# Nanobody mutations at the interface with an HdeA/HdeB family protein

The target was an HdeA/HdeB family protein from Pasteurellaceae.

Target sequence: MKKLTFLCLLILSAGLSAKEWYEEKGTLHKATMKDWCQADVKNKLATAGDFVAVGYQDKMLKTEITQAIDSYGMSGLKVMAEQIIESLDTAACNGKKVDPDLATIEVADMAMMSMMIMGWTKE

Starting nanobody, numbered sequentially along the chain: EVQLVESGGRLVRTGGSLRLSCAASGSTSSISILGWFRQAPGKEREVVALIIVGTGYTWHADFVKGRFTISRDNAKNTVYLQMNSLKPEDTAVYYCAAVLSGTGEFYWGQGTQVTVSS

Here is the predicted structure of the unmutated complex.
């Protein structure tokens, strides 16, 4: 699912303003947790936002979660992406150093596991 | 398409042990996460334990406090839940779940009843 579909209406309103967090290009979707711990927060946020957006678009999330996204829009998506970042950082990172036992785990798998643990995924 | 079949649920006494099994069949090569959920009467379904297939990384809910252990048979697409020191509050239907890489689609078994008597 393309990020641009969600951005079209918002881009028109953001003409000469600073780049929004969701306009950043995430690069960690197929990366490892080692790469995740080393990445900057803008990249983490963009990547985590993409995981939430895909889950929303593909109807993988519980009704109350999709209703929250419908109500709060990109602000709600950002909060959820930040919770994924906190979960992944807490599980695997000490600053930029990865726990060696988790280093080769794919970011996408950890993100999906995090969403399942937080109770966001549809039964 | 993935089919999941749980087995092993039964009546046990408090303090007892039980091992649940879940056999996955069908298009199993794309499974990235396997896990166990449970649903007690009148409660929402809750995650018990998860395993990432590719790495063997496991996670367990705090409420099982080292009493339950998820594991996987590397030669088969079979996941287990070893349940020790069972308590009446562990009484629930236990469901196996699989998540496919790429799509994130969930597959569920039909569940197996675990009843822990005082």
């Amino acid at each position: 699912m393309k990020k641009l579909t969600f951005l079209c209406l918002l881009i028109l309103s953001a003409g000469l303003s600073a780049k929004e967090w969701y306009e950043e290009k995430g690069t960690l979707h197929k990366a490892t947790m080692k790469d995740w711990c080393q990445a900057d927060v803008k990249n983490k946020l963009a990547t985590a936002g993409d995981f939430v957006a895909v889950g929303y678009q593909d109807k993988m999330l519980k009704t109350e979660i999709t209703q929250a996204i419908d109500s709060y829009g990109m602000s709600g998506l950002k909060v959820m992406a930040e919770q994924i970042i906190e979960s992944l950082d807490t599980a695997a990172c000490n600053g930029k150093k990865v726990d060696p036992d988790l280093a080769t785990i794919e970011v996408a798998d950890m993100a999906m596991m995090s969403m399942m643990i937080m109770g966001w995924t549809k039964e | 398409e993935v089919q999941l079949v749980e087995s092993g649920g039964r009546l046990v006494r408090t303090g007892g042990s039980l091992r649940l099994s879940c056999a996955a069949s069908g298009s199993t090569s794309s499974i990235s996460i396997l896990g166990w959920f449970r649903q007690a009467p009148g409660k929402e379904r809750e995650v018990v334990a998860l395993i990432i297939v590719g790495t063997g990384y496991t996670w367990h809910a705090d409420f099982v406090k080292g009493r339950f252990t998820i594991s996987r048979d590397n030669a088969k697409n079979t996941v287990y839940l070893q349940m020790n020191s069972l308590k009446p509050e562990d009484t629930a239907v236990y469901y196996c779940a699989a998540v496919l890489s790429g799509t994130g689609e969930f597959y569920w078994g039909q569940g197996t009843q675990v009843t822990v008597s005082s």

All structures and binding effects described here were computed rather than measured.

## Round 1: S32N, I52L and Y57V

The variant carrying S32N, I52L and Y57V was predicted to bind far more weakly than the starting design. In the starting binder, S32 of CDR1 grazed target D109. In CDR2, I52 lay against target I105, D109 and M113, while Y57 covered target L102, I105, M110 and M113. The variant could not be placed reliably on the target. Valine probably cannot span the surface that an aromatic ring covers, although the mutations were not separated.

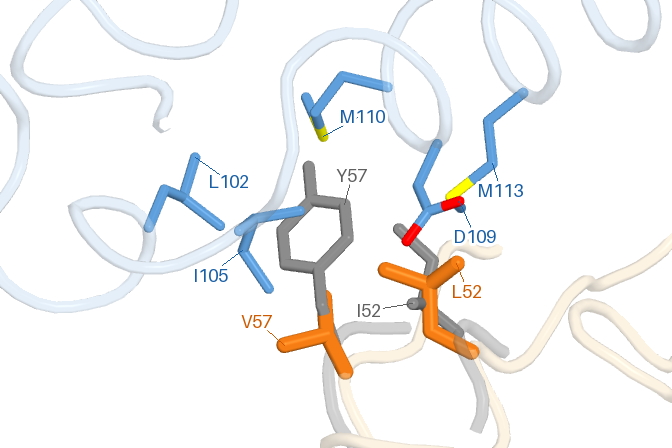
I52L and Y57V beside target L102, I105, D109, M110 and M113, with old side chains in gray, new ones in orange and target residues in blue. Only one of the repeated predictions is pictured each time, with dashes for its possible hydrogen bonds; the description keeps to bonds found in a majority of the models.

## Round 2: I33L and W59L

The predicted effect of I33L with W59L was strongly unfavorable. Binder I33, in CDR1, had rested on target M112, M113 and M116, and W59, in CDR2, on target I117. No dependable model of the new complex emerged. Both positions remained hydrophobic, which suggests that shape or size mattered at one or both.

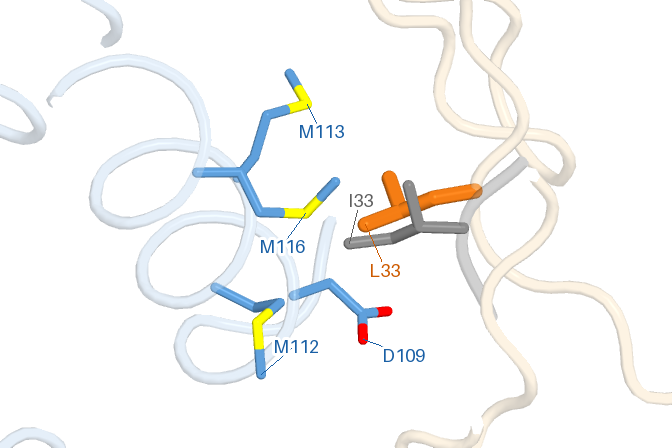
I33L beside target D109, M112, M113 and M116.

## Round 3: L50W and V99M

The L50W and V99M variant was expected to bind far less avidly than the current lead, still the starting design. Binder L50, in CDR2, had contacted target M113, M116 and I117, and V99, in CDR3, had met target M112 and M116. Larger side chains may have crowded this helical surface, but the variant's binding geometry was too uncertain to show it.

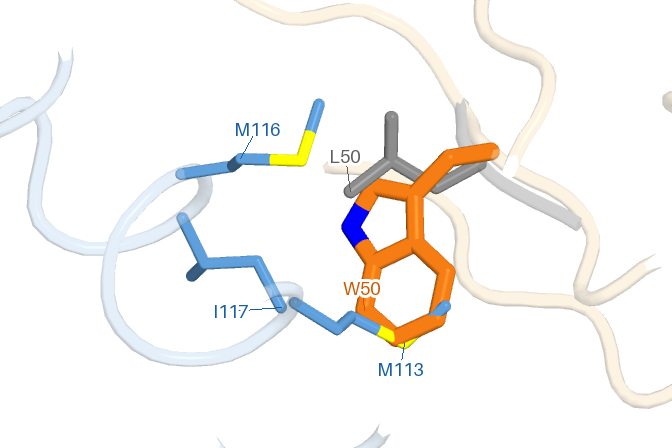
L50W laid onto the earlier design's pose, beside target M113, M116 and I117.

## Round 4: I33Y and Y57L

When I33Y and Y57L were introduced, modelled binding weakened greatly. The first placed a bulky ring where binder I33 had fitted against target M112, M113 and M116, and the second removed the ring covering target L102, I105, M110 and M113. With no credible bound arrangement, crowding at one site and lost coverage at the other both remained possible explanations.

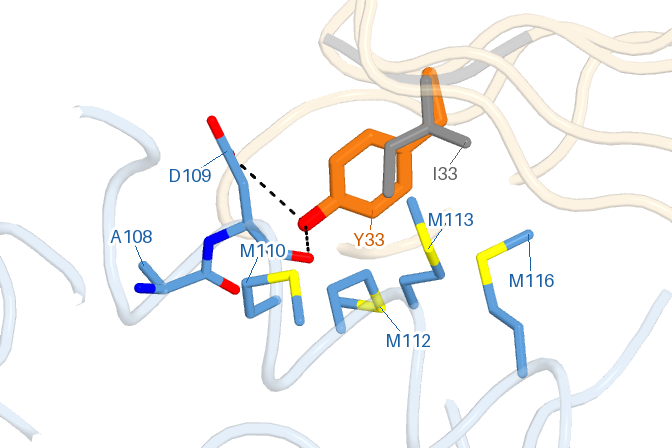
I33Y beside target A108, D109, M110, M112, M113 and M116.

## Round 5: G54S

In the calculations, G54S was predicted to strengthen binding. Binder G54, in CDR2, had made no persistent contact with the target, whereas serine just reached target D109. A small hydroxyl group suits an acidic neighbor, and replacing glycine may also have steadied the loop, since so light a contact hardly explains the gain alone. The variant became the current lead.

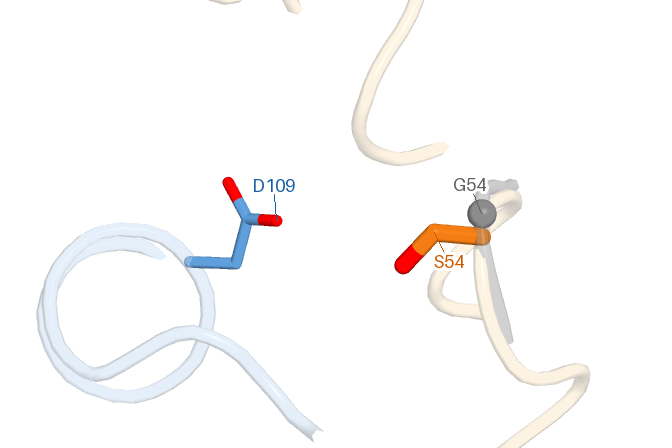
G54S beside target D109.

## Round 6: S32N and I33G

All told, the S32N and I33G variant was computed to bind much more weakly than the current lead. Binder S32 had only brushed target D109, but I33 had supplied a branched hydrocarbon to target M112, M113 and M116. Glycine removes that side chain and adds flexibility, making I33G the more plausible cause. The variant had no reliable bound model, however, and a cost from S32N could not be excluded.

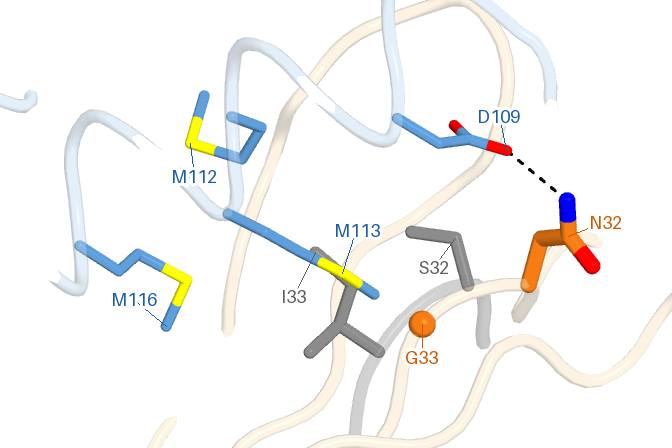
I33G and S32N beside target D109, M112, M113 and M116.

## Round 7: T103S

T103S had essentially no predicted effect on binding. Threonine and serine at this CDR3 position both made only glancing contact with target M60, so the methyl group that distinguishes them apparently contributed little. The mutation was not carried forward.

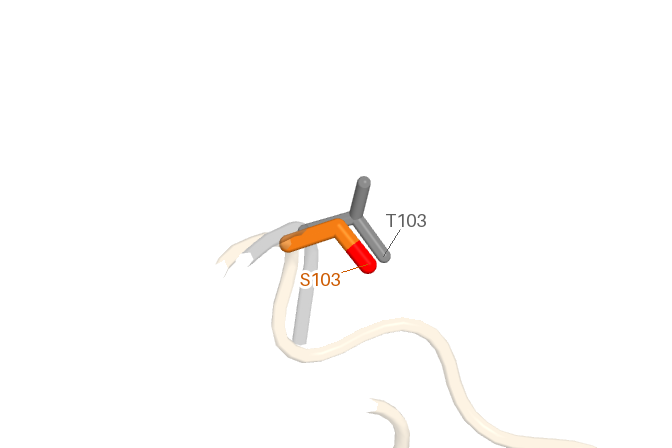
T103S, with no target residue close enough to be drawn.

## Round 8: S32Y

The S32Y variant was predicted to bind much less avidly than the current lead. Where serine had skimmed target D109, tyrosine pressed against both D109 and M112. Elsewhere, binder I33 lost target M113, binder T55 lost target I105, and framework R45 lost target E123. The ring seems to have gained its local contact by shifting the nanobody away from a better overall fit.

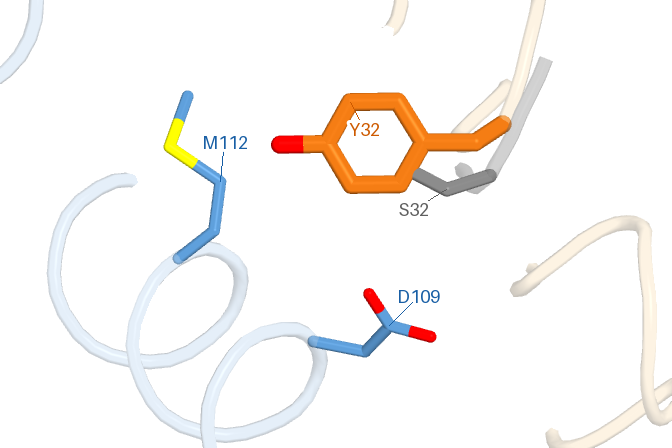
S32Y beside target D109 and M112.

## Round 9: Y57L

With Y57L alone introduced into the binder, predicted binding fell sharply. Tyrosine had bridged target L102, I105, M110 and M113, and the leucine variant yielded no trustworthy complex. Leucine is hydrophobic but shorter and lacks a flat face, so this patch probably needs the reach of a ring. This mutation could have been enough to account for the loss in round 4.

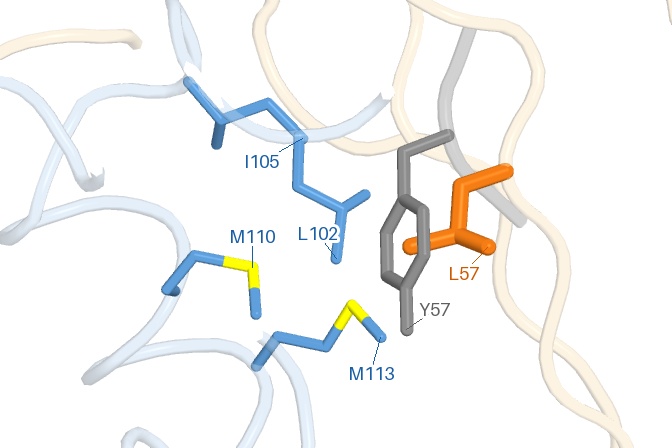
Y57L beside target L102, I105, M110 and M113.

## Round 10: L34N and T55V

Together, L34N and T55V were predicted to strengthen binding. Binder position 34, in CDR1, had no lasting target contact before or after. In CDR2, V55 kept the contact that threonine had made with target I105, replacing a hydroxyl with a methyl group better matched to that nonpolar neighbor. Binder S32 also gained a hydrogen bond to target D109, and binder I52 reached target M110, suggesting that the loops had settled differently. Neither mutation could be credited alone, and both joined G54S in the current lead.

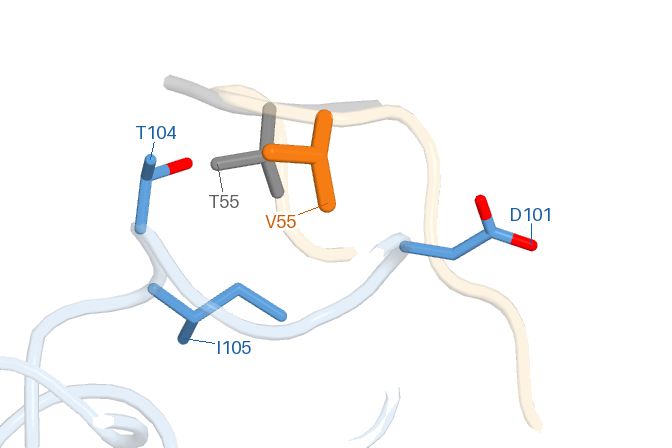
T55V beside target D101, T104 and I105.

## Round 11: I33A and G104R

Overall, the I33A and G104R variant bound far more weakly in the predictions. Binder G104, in CDR3, had scarcely reached target M60 and M112. Arginine lay along target M60, A108 and M112 and formed a salt bridge with D109, while binder E44 paired with target K62. Alanine at position 33, however, no longer held target M112, M113 or M116. The added charge pairs apparently could not make up for that lost hydrophobic packing.

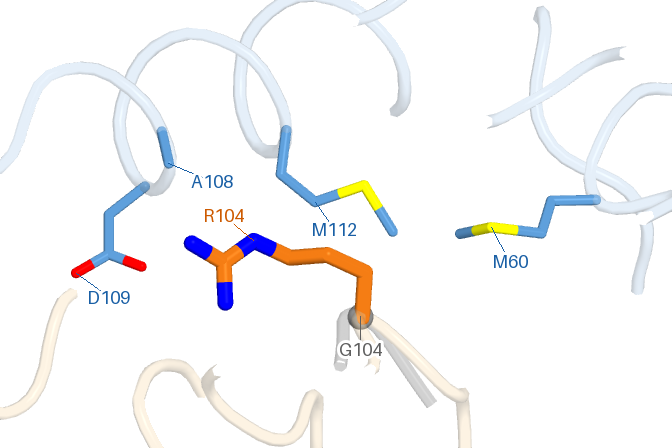
G104R beside target M60, A108, D109 and M112.

## Round 12: V55Q, W59I and F106Q

The computed effect of V55Q, W59I and F106Q was unfavorable. Binder Q55 retained target I105 and added a hydrogen bond to target T104. Binder I59 kept target I117 and added M113, and binder V47 also reached I117. In CDR3, however, F106 had contacted target M112, M116 and T121, whereas glutamine retained only M112. A polar amide beside these methionines was a plausible liability, although the other mutations may have shared the cost.

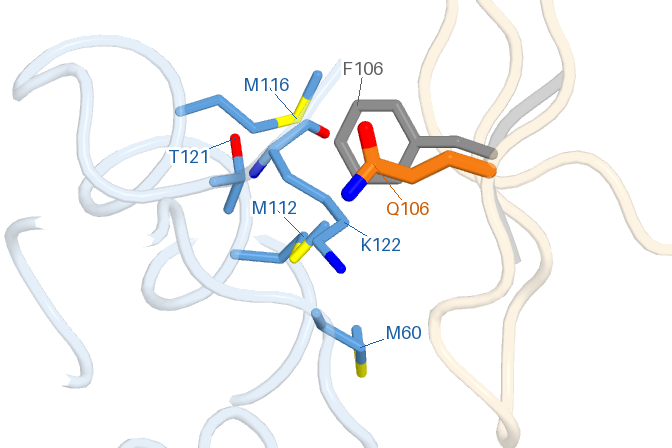
F106Q beside target M60, M112, M116, T121 and K122.

## Round 13: I52Y

The I52Y variant was expected to bind far less avidly than the current lead. Binder I52 had sat against target I105, M110 and M113. Tyrosine kept I105 and M113 but exchanged M110 for contact and a hydrogen bond with D109. Binder V99 lost target M112, while binder E44 gained a salt bridge to target K62. The larger ring probably disturbed the nonpolar fit by more than the polar interactions could repay.

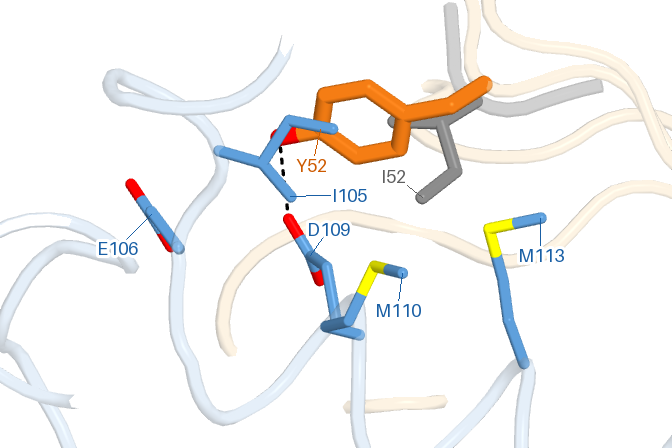
I52Y beside target I105, E106, D109, M110 and M113.

## Round 14: T103P, G104F and F106M

When T103P, G104F and F106M were introduced into CDR3, modelled binding improved. In place of glycine's marginal contacts, binder F104 settled against target M60, A108, D109 and M112. Binder M106 preserved the contacts with target M112 and M116 but gave up T121, and P103 lost threonine's faint touch on target M60. The new aromatic packing was the most visible explanation, and proline may have stiffened the loop, but neither effect was isolated. All three mutations entered the current lead.

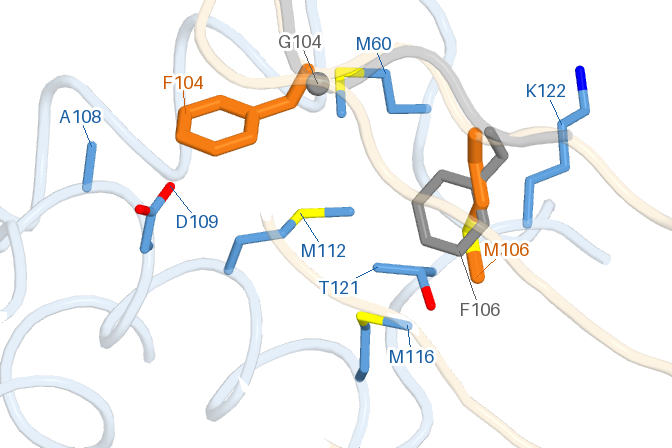
F106M and G104F beside target M60, A108, D109, M112, M116 and T121.

## Round 15: I33V, I52R and F104V

In the calculations, I33V, I52R and F104V were predicted to weaken binding severely. Valine shortened binder I33, which had met target M112, M113 and M116, and another valine removed the F104 ring from the patch around target M60 and A108. Arginine brought a long, charged side chain to the position facing target I105, M110 and M113. Any of these could have been costly, and the complex was too uncertain to distinguish among them.

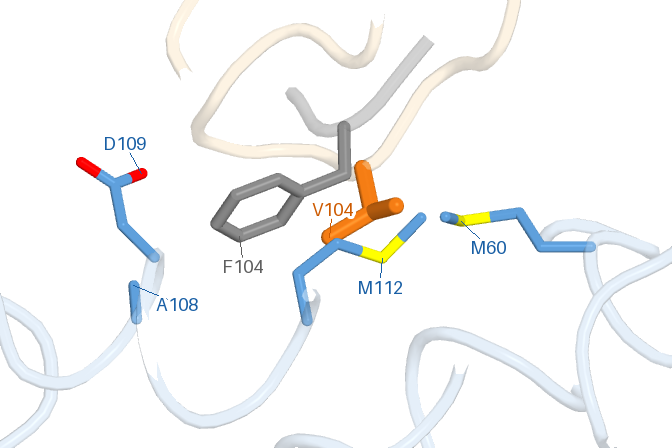
F104V laid onto the earlier design's pose, beside target M60, A108, D109 and M112.

## Round 16: I52N, Y57F and V99S

Taken as a whole, the I52N, Y57F and V99S variant was computed to bind much more weakly. Binder N52 kept target I105 but lost M110 and M113, and binder S99 kept target M112 but lost M116. F57 preserved all of tyrosine's contacts. Binder F104 exchanged target A108 for target F51 and V54, and binder E44 formed a salt bridge with target K62. The pattern implicated the polar replacements more than the loss of the tyrosine hydroxyl.

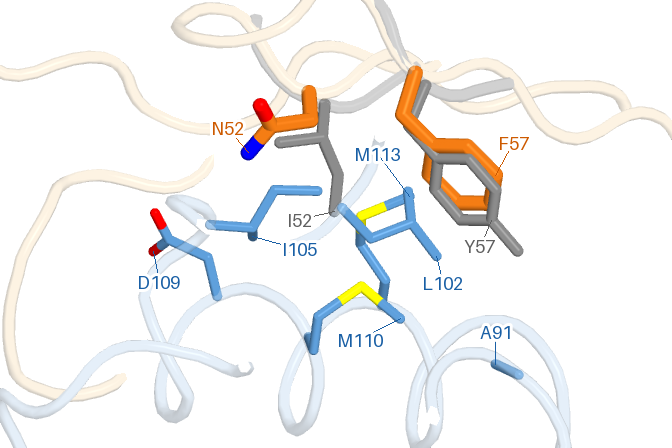
Y57F and I52N beside target A91, L102, I105, D109, M110 and M113.

## Round 17: Y57F, F104W and M106L

Y57F, F104W and M106L had no appreciable net effect on predicted binding. Binder F57 again matched tyrosine's contacts. Binder W104 kept target M60, A108 and M112, lost D109, and extended to target F51, V54, G55 and M115. Binder L106 contacted target M60 instead of M112 and M116, while binder I52 regained target D109. Gains at position 104 may have offset losses at 106, and the current lead was retained.

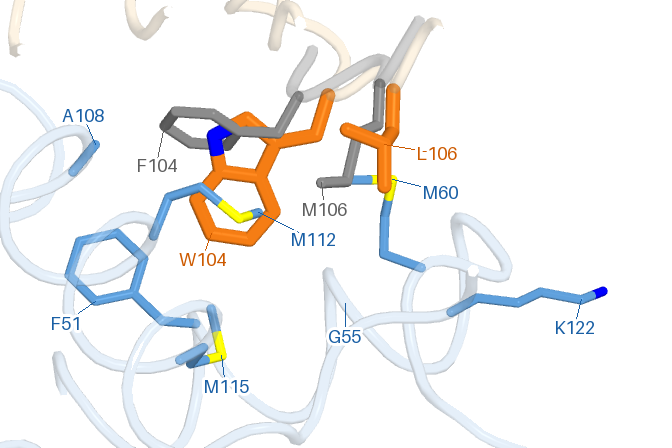
F104W and M106L beside target F51, G55, M60, A108, M112, M115 and K122.

## The final design and what the predictions favor

The best design came from round 14. It carried L34N, G54S, T55V, T103P, G104F and F106M, and was predicted to bind far better than the starting nanobody, with a confidently modelled interface.

Final sequence: EVQLVESGGRLVRTGGSLRLSCAASGSTSSISINGWFRQAPGKEREVVALIIVSVGYTWHADFVKGRFTISRDNAKNTVYLQMNSLKPEDTAVYYCAAVLSGPFEMYWGQGTQVTVSS

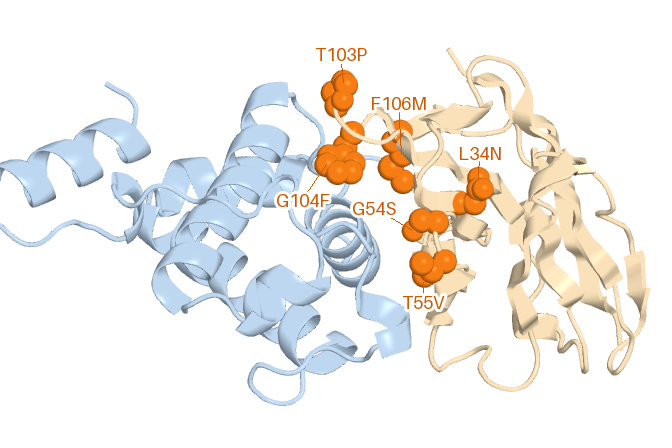
The whole final complex, with the target in pale blue, the binder in pale orange and side chains that differ from the start as orange spheres.

The predictions favored closely fitted hydrophobic side chains over the target's helical M110, M112, M113, M116 and I117 and the neighboring L102 and I105. Binder I33, I52 and Y57 appeared central, with isoleucine preferred at 33 and 52 and an aromatic ring at 57, although position 33 was never changed alone. Binder L50, V55, W59 and V99 completed this nonpolar surface, supported by framework F37 on target M116 and by framework R45 and W108 on target E123.

In CDR3, the favored combinations placed an aromatic residue at 104 against target M60, A108 and M112, with a hydrophobic residue at 106. Near target D109, small serines suited binder positions 32 and 54. The predictions argued against tyrosine at 32 or 52 and leucine at 57 and, on the evidence of combined mutations, against resizing I33, enlarging L50 and V99 together, or placing polar residues at 52, 99 or 106. New hydrogen bonds and salt bridges did not rescue predicted binding when packing against the target's methionines was lost.